# A minibinder along the sheet edge and helices of trehalose phosphatase

The target is a bacterial trehalose phosphatase, and the starting design is a 68-residue minibinder.

Target sequence: MSNDRPLIFVDLDDTLFQTARKTPADIEKHVATLDISGNANGYMTNVQKSFAHWLLAHADVVPVTARSVEAYSRVKLPFTAGAICSHGGVMLDVMGRLDPDWNEQMKQTLASYQSRLHELSAATLAIGQEMGFSLRGWVVEEAQLFHYVVTKHNESDDSILTKVLAEMQARGLLDGMHIHGNGNNLAFLPEGLAKRYAVQEWLRRDLAINGERPVLGFGDSITDLGFMDECHWWATPARSQLAKMFVGAAHE

Starting design: MIDFHLPIFIGGWLLIDIENASPESREVIREIEDYYYKHSFLSPDEEFKKEMKKLFKKLIKLLKEDQQ

Modelled complex:
Amino acid sequence: MSNDRPLIFVDLDDTLFQTARKTPADIEKHVATLDISGNANGYMTNVQKSFAHWLLAHADVVPVTARSVEAYSRVKLPFTAGAICSHGGVMLDVMGRLDPDWNEQMKQTLASYQSRLHELSAATLAIGQEMGFSLRGWVVEEAQLFHYVVTKHNESDDSILTKVLAEMQARGLLDGMHIHGNGNNLAFLPEGLAKRYAVQEWLRRDLAINGERPVLGFGDSITDLGFMDECHWWATPARSQLAKMFVGAAHE
Amino acid sequence: MIDFHLPIFIGGWLLIDIENASPESREVIREIEDYYYKHSFLSPDEEFKKEMKKLFKKLIKLLKEDQQ
């Protein structure tokens, strides 16, 4: 017997909720997330809260998030259909437990990167030091697997990271890596680590278990296009990066 | 049917039907994704903005054709 409830893959930050700074100042806010210290740092409007709970009541809703499992655990929405965390590096089942088959697949996919990620992090920091910049960085580890490199500056100017990136590219250090980031966050992700691949595998399993059903993708940014392309329909918040790109292009 | 040349905002959302998107449209989606991952942090320089706009215009055109 097939399950014909819609399956909805949904990004979290800037799709279902946002920081206080991005939330209109004069409206009621509902806490959606806590920071690592337990303080509220992500919020929903009344409409966002109602919409999120409407989705949860009428569909199998699976988050597809850059958040680590720990950061995902600080999201206060009652997801019960599993989740995809860490840019697609981790799948969680309906009980919130690590999916061991996906973990093994990711260990195989990222095997050739395991020492390289540490070397890349060290090279990034060394290049910053050569240029006279104070940087900090680390390799993100989760589920006994090194996933990607994060670098931040300890200065006053985010353009420092652009200069460091340009030098890394000039030295040919970034083959096989996706570059992602904004502001004070520069990330290097192995090309095999992406939301698209996790959603493809989720859909393969879901088809085998539940048969065909409506699949929707909700996201806010270009990095969500990969997993949303795997869906039948997709939606993006009207003020999102994606919506702005579509509206801007349509007017020209 | 959503008229793609006039994006529809429903409850603060832009909705897009890609169920019947052509292989050509899906290839442009992959081109946008690939270009972003290779160039995004060097943005927003003028070349990045120009190329992304060109790719999104191409995607909109193809998606409109797919729905005819």

The binder's second strand pairs with the target's strand around Trp234 and Thr236. Its first helix runs past target Asp229, Leu225 and Arg196 toward Leu165, while its second covers target Ile222, Met245 and Phe246.

All structures and effects here are computed, with each verdict coming from a predicted complex rather than an assay. Each variant is built on and compared with the template, the best design up to that point. Changed residues are always the binder's, and the partners they touch are the target's.

## The helical faces

The first variant has tyrosine in place of Arg30, glutamate in place of Phe41 and valine in place of Phe56. Arg30 lies near the like-charged Arg196, Phe41 rests among Leu161, Leu165 and Leu186, and Phe56 contacts Ile222, Leu242, Met245 and Phe246. The combination is computed to be unfavorable. Glu41 leaves the leucines to hydrogen-bond with Gln241, and Val56 misses Ile222 and Leu242. Lost nonpolar contact is a likely cause.

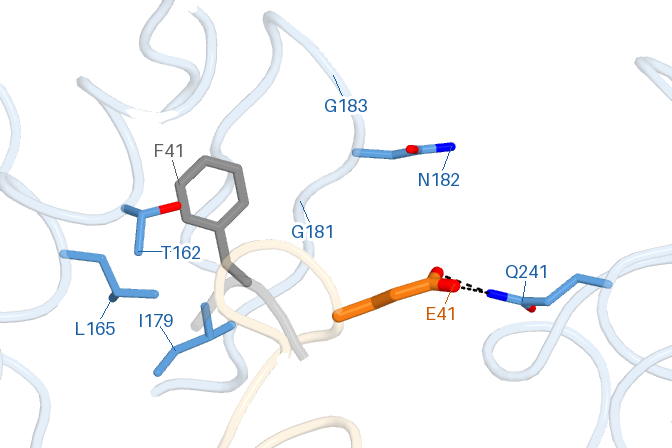
Glutamate in place of Phe41 near target Leu165, Gly181 and Gln241, with the old side chain gray, the new one orange and target residues blue. Throughout, dashed lines are the polar contacts of just the one model drawn; the text follows the consensus of the predictions, so the two can differ.

Next come valine in place of Ile32, which touches Leu225; valine in place of Tyr37, which lies against His178 and Thr223; and tryptophan in place of Lys57, which pairs with Glu252. These are computed to be unfavorable. Val32 keeps its contact, but Val37 loses Thr223 and a backbone hydrogen bond to Ile179, and Trp57 cannot form the salt bridge. Either position could be responsible.

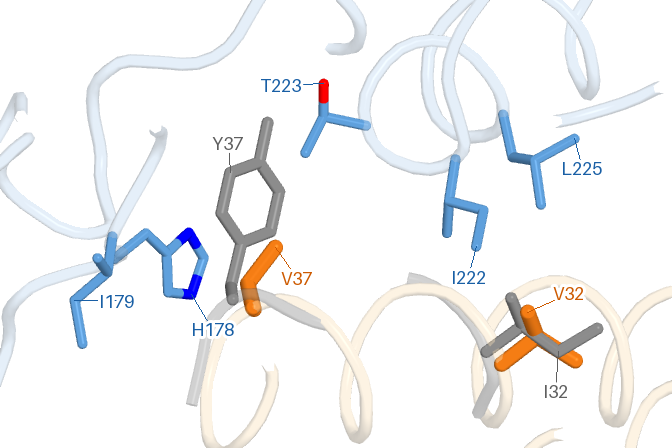
Valine in place of both Tyr37 and Ile32, with target His178, Thr223 and Leu225.

## The paired strand and its surroundings

This variant puts phenylalanine in place of Leu14, methionine in place of Ile18 and arginine in place of Glu33. Leu14 touches Thr236, Ala243 and Phe246; Ile18 touches Asp229, Cys231 and Trp234; Glu33 forms a salt bridge with Arg196. The result is computed to be unfavorable. Phe14 keeps the old contacts, but Met18 slips off Asp229 and Cys231, and Arg33 probably turns an attraction into a repulsion.

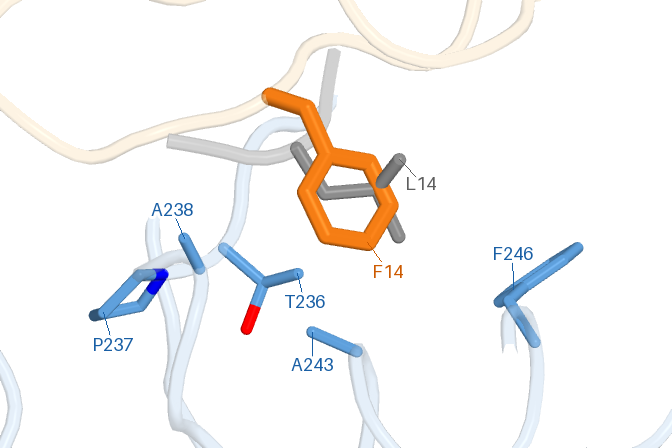
Phenylalanine in place of Leu14, with target Thr236, Ala238, Ala243 and Phe246.

Alanine in place of Leu14 accompanies leucine in place of both Ile32, beside Leu225, and Phe56. Leu14 and Phe56 both rest on Phe246. This variant is computed to be strongly unfavorable. Ala14 retains only its backbone bond to Thr236, and Leu56 loses Ile222 and Leu242. Shrinking two side chains on the same patch probably leaves it poorly filled.

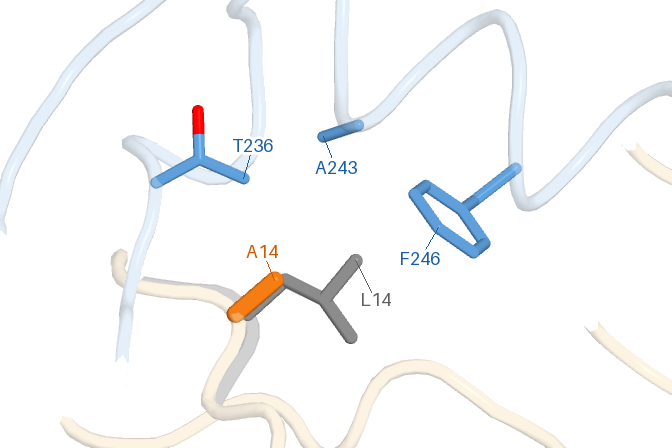
Alanine in place of Leu14, with target Thr236, Ala243 and Phe246.

Trp13 spreads across Thr15, Phe51, Phe218 and Ala235 through Pro237. Phenylalanine in place of Trp13 is joined by lysine in place of Arg30, near Arg196, and methionine in place of Phe41, among the leucines. The net effect is computed to be neutral. Phe13 gives up only Thr15, suggesting that a smaller ring suffices. Met41 merely grazes Gly181, but binder Leu42 shifts onto Leu161 and Gly181 and may compensate.

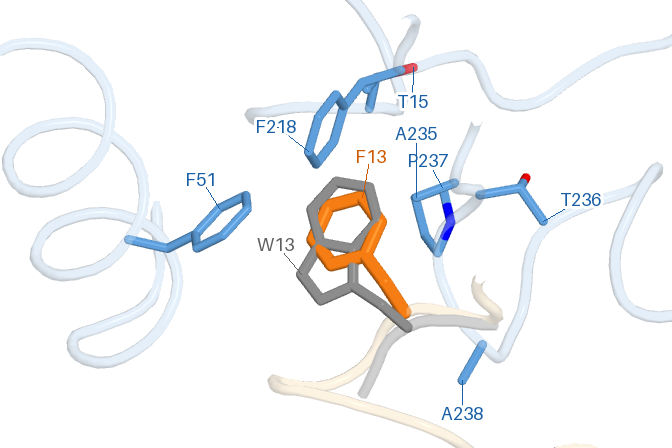
Phenylalanine in place of Trp13, with target Thr15, Phe51 and Phe218.

Another variant has isoleucine in place of Phe9, valine in place of Arg26 and glutamate in place of Leu42, which respectively touch Ala238, bond with Asp229 and rest on Leu165. It is computed to be unfavorable. Ile9 finds no lasting partner, Val26 loses the salt bridge and hydrogen bond, and Glu42 bonds to Gln169 instead of covering Leu165. These losses cannot be separated.

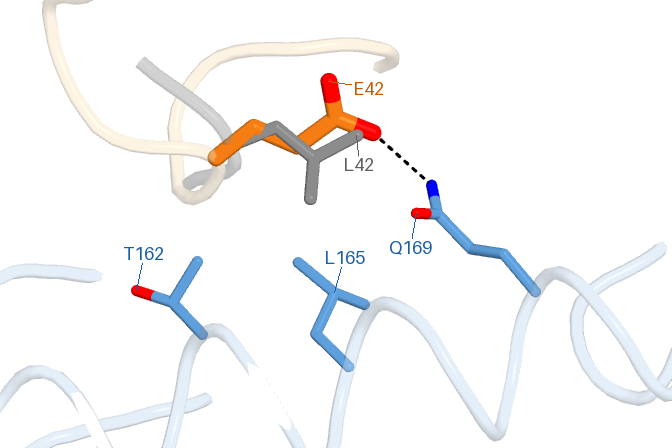
Glutamate in place of Leu42, with target Thr162, Leu165 and Gln169.

Proline in place of Asp17 comes with glutamine in place of Glu19 and methionine in place of Lys38. Asp17 hydrogen-bonds to Trp233, Glu19 pairs with the His232 backbone, and Lys38 only brushes Gln169 and Ile179. Together they are computed to be neutral. Gln19 preserves the backbone bond and Met38 stays peripheral. Pro17 loses the bond to Trp233, which therefore seems dispensable.

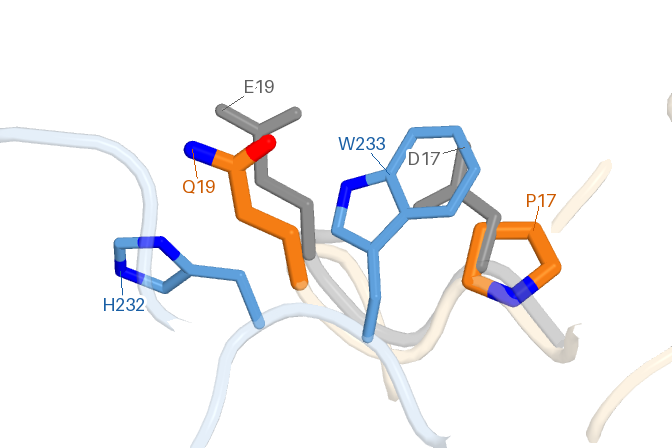
Glutamine in place of Glu19 and proline in place of Asp17, with target His232 and Trp233.

The following variant uses isoleucine in place of Trp13, valine in place of Leu14 and arginine in place of Lys57. The old residues lie against Phe51, Phe246 and Glu252, respectively, among other partners. The set is computed to be unfavorable. Arg57 keeps the salt bridge, but Ile13 loses Thr15, Thr236 and Pro237, and Val14 falls short of Ala243 and Phe246. Reduced bulk on the strand is the likelier explanation.

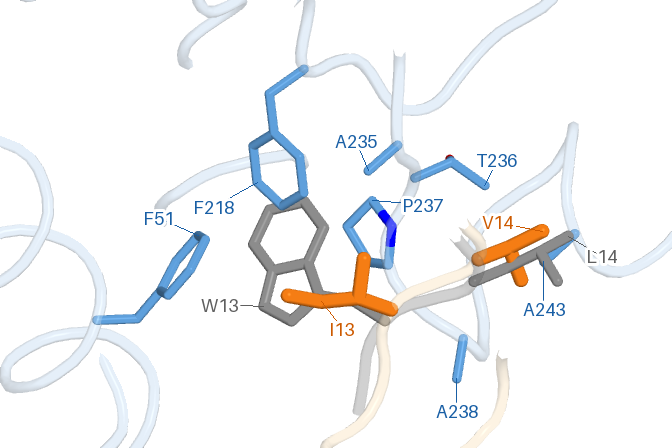
Isoleucine in place of Trp13 and valine in place of Leu14, with target Phe51, Phe218, Thr236 and Ala243.

## The loops flanking the strands

Ile18 contacts Asp229, Cys231 and Trp234 and bonds to the His232 backbone. On its own, proline in place of Ile18 is computed to be unfavorable. Pro18 still touches His232 and Trp234, but both it and binder Glu19 lose their backbone bonds to His232. Proline has no amide hydrogen and restricts the chain, which probably frays this end of the pairing.

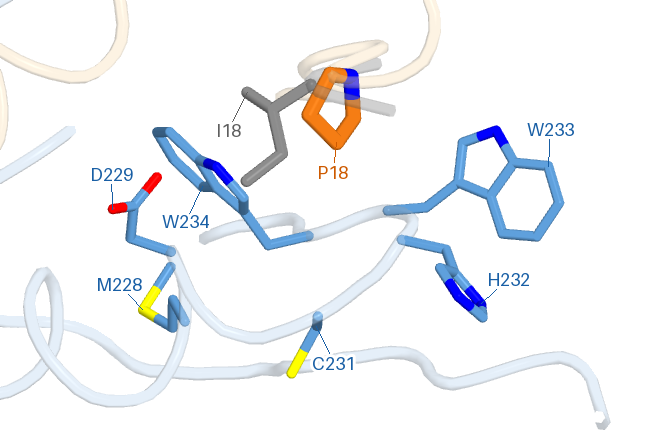
Proline in place of Ile18, with target Asp229, Cys231, His232 and Trp234.

Pro7 has no persistent partner on the target. Tyrosine in place of Pro7, also a single change, is computed to be favorable, and this variant becomes the template. Tyr7 reaches Ala250, so the long aromatic side chain plausibly extends the interface along that target helix.

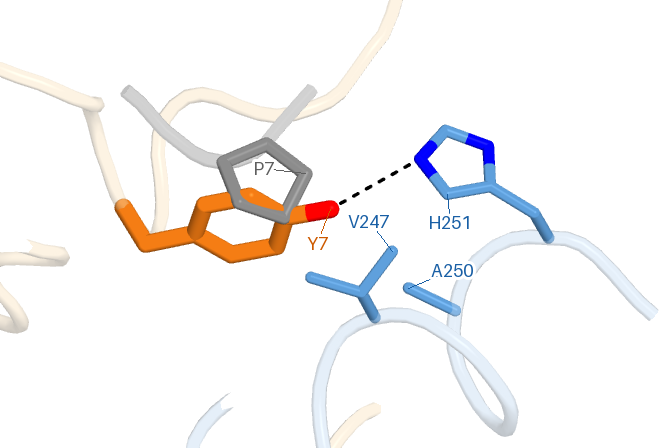
Tyrosine in place of Pro7, with the old binder laid onto the new pose near target Val247, Ala250 and His251.

## Strand positions and the Ile222 patch

Proline in place of Leu15, which touches Ala235, is combined with serine in place of Tyr36 and alanine in place of Met52, both of which cover Ile222. The outcome is computed to be strongly unfavorable. The binder's position is too uncertain to describe new contacts. Proline may distort the paired strand, and the smaller side chains may leave Ile222 exposed.

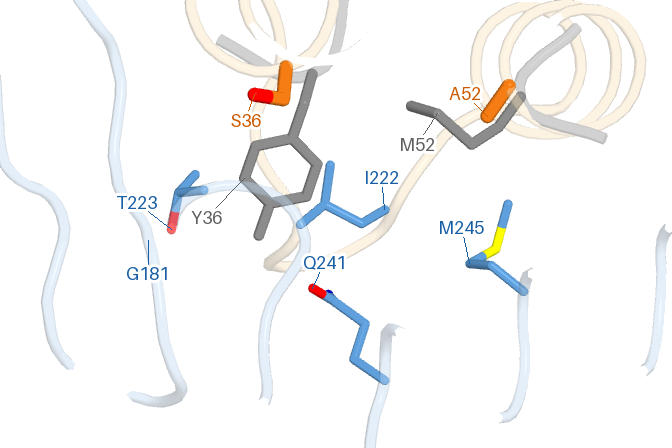
Serine in place of Tyr36 and alanine in place of Met52, with target Ile222, Thr223 and Met245.

In this template, Leu14 sits against Thr236 and Ala243. Tryptophan in place of Leu14, with nothing else changed, is computed to be unfavorable. Trp14 keeps the backbone bond but turns toward Ala238 and Val247, while binder Tyr7 loses Ala250 and binder Phe9 loses Val247. The indole seems too large for leucine's space and may displace its neighbors.

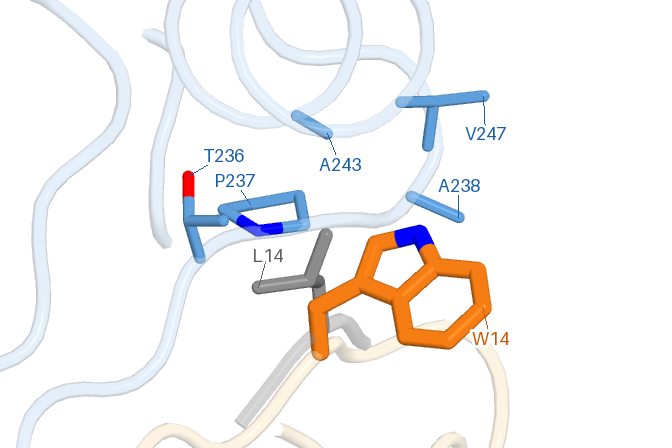
Tryptophan in place of Leu14, with target Thr236, Ala238, Ala243 and Val247.

## The Leu165 patch and the first helix

Here the changes are tryptophan in place of Phe4, which has no stable contact; valine in place of Ile16, which touches Trp234 and Phe246; and methionine in place of Phe41, beside Leu161, Leu165 and Leu186. Their effect is computed to be neutral. Val16 keeps its partners, while neither Trp4 nor Met41 settles on the target. Binder Leu6, Tyr7 and Leu14 gain contact with Phe246, perhaps offsetting the loss at position 41.

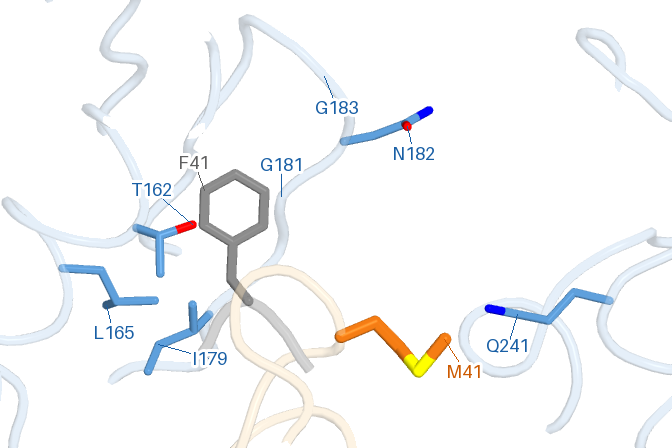
Methionine in place of Phe41, with target Thr162, Leu165 and Gly181.

Isoleucine in place of Tyr37, now against His178 and His180, goes with tyrosine in place of Phe41 at the leucines and methionine in place of Ile60 at Phe246, Ala249 and Ala250. This too is computed to be neutral. Tyr41 stays on the leucines and bonds to the Gly183 backbone, Met60 keeps the old contacts, and Ile37 makes only glancing ones. Gains and losses may cancel.

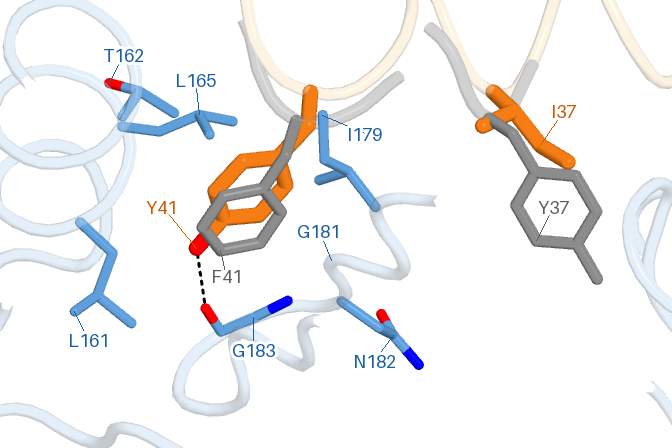
Tyrosine in place of Phe41 and isoleucine in place of Tyr37, with target Leu165, Ile179 and Gly183.

Lysine in place of Arg30 and methionine in place of Phe41 return, now with serine in place of Tyr37. The old side chains touch Arg196, the leucines and the two histidines, respectively. The trio is computed to be favorable and becomes the template. Ser37 hydrogen-bonds to the Ile179 backbone, Lys30 eases away from Arg196, and this time Met41 lies among the leucines. The small serine may help methionine settle, though no variant isolates it.

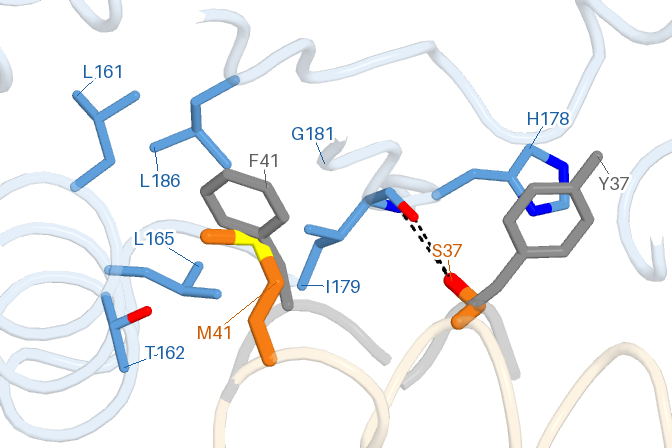
Methionine in place of Phe41 and serine in place of Tyr37, with target Leu161, Leu165, Ile179 and Leu186.

The next variant has valine in place of Ile16, methionine in place of Ile29 and alanine in place of Glu33. Ile16 touches Trp234 and Phe246, Ile29 touches Asp229 and Trp234, and Glu33 pairs with Arg196. It is computed to be favorable, and all three changes enter the template. Val16 keeps its contacts, Met29 retains only Asp229, and Ala33 nestles against Thr223 and Leu225. The contacts do not clearly explain the gain, although binder Asp34 pairs with Arg196 in this design and may cover for the lost salt bridge.

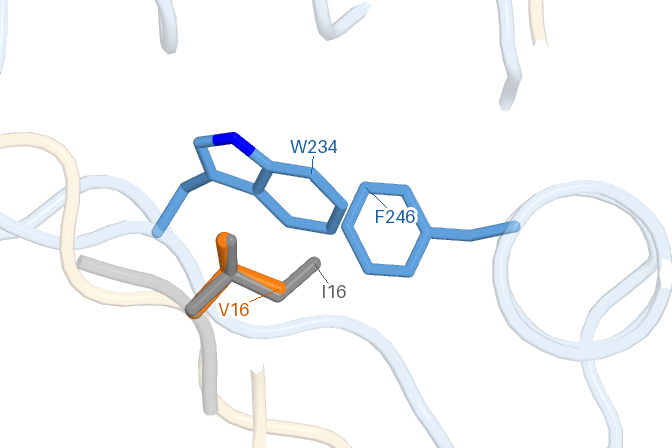
Valine in place of Ile16, with target Trp234 and Phe246.

Lysine in place of Arg26 joins tryptophan in place of Met29 and tyrosine in place of Lys30. Arg26 bonds to the backbone of Asp229 and Cys231, Met29 touches Asp229, and Lys30 lies against Arg196. This combination is computed to be strongly unfavorable. Trp29 and Tyr30 add contacts, including hydrogen bonds to the Leu225 backbone and Glu230, respectively. However, Lys26 loses arginine's bonds, binder Ala33 leaves the surface and binder Asp34 loses Arg196. The large rings may wedge the helix away.

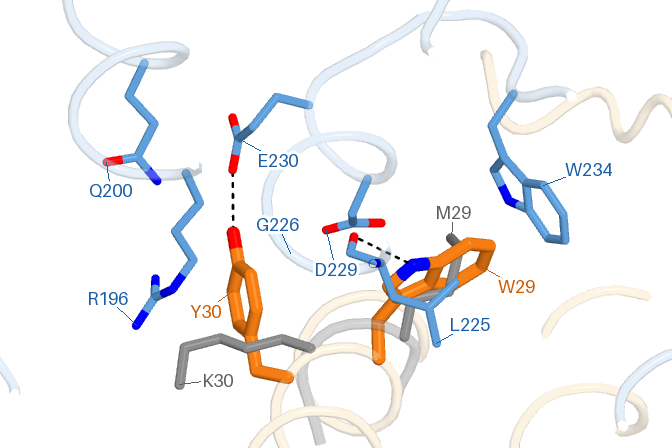
Tryptophan in place of Met29 and tyrosine in place of Lys30, with target Arg196, Leu225, Asp229 and Glu230.

## The second helix

Phe56 now contacts Ile222, Leu225, Leu242, Met245 and Phe246. Histidine in place of Phe56, tested alone, is computed to be unfavorable. His56 keeps only Met245. Like valine and leucine earlier, it misses Ile222 and Leu242, suggesting that this pocket needs a large nonpolar ring.

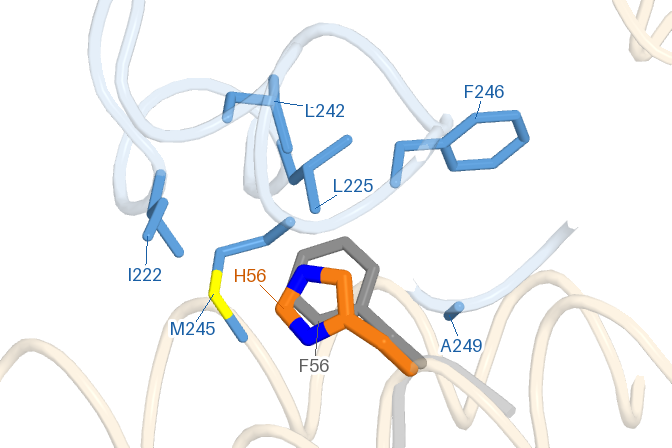
Histidine in place of Phe56, with target Ile222, Leu242, Met245 and Phe246.

## What the target wants

The best design carries Tyr7, Val16, Met29, Lys30, Ala33, Ser37 and Met41. It is computed to be far more favorable than the start, and its interface is confidently predicted.

Final design: MIDFHLYIFIGGWLLVDIENASPESREVMKEIADYYSKHSMLSPDEEFKKEMKKLFKKLIKLLKEDQQ

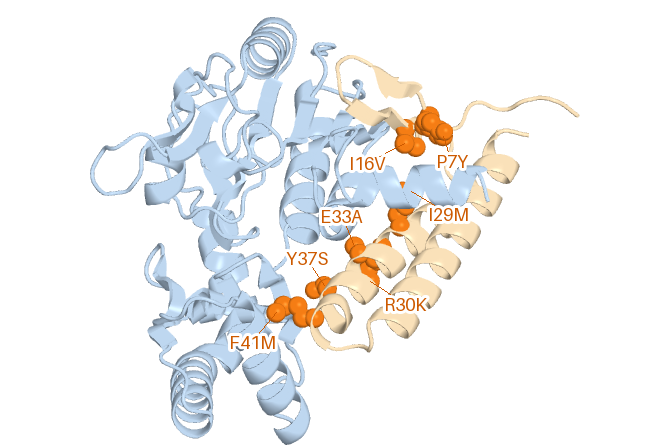
The final complex, with the target pale blue, the binder pale orange and side chains that differ from the start as orange spheres.

The predictions favor an unbroken backbone pairing with target His232 through Ala238. Along it, the binder does best with an aromatic at 13, leucine at 14, valine or isoleucine at 16, and isoleucine at 18. Tyrosine at 7 extends the interface, ending up against target Phe246, Val247 and His251.

On the binder's helices, they favor phenylalanine at 56, with Tyr36 and Met52 alongside it over target Ile222. Arg26 supplies hydrogen bonds, and positive residues at 53 and 57 pair with target Glu252. Small residues at 33 and 37 and methionine at 41 suit the first helix, although that evidence comes from combined changes.

The predictions disfavor proline at 18 and possibly 15, a much larger or smaller residue at 14, and a smaller or polar one at 56. More tentatively, they disfavor glutamate at 41 or 42, arginine at 33 facing target Arg196, and bulky rings at 29 and 30.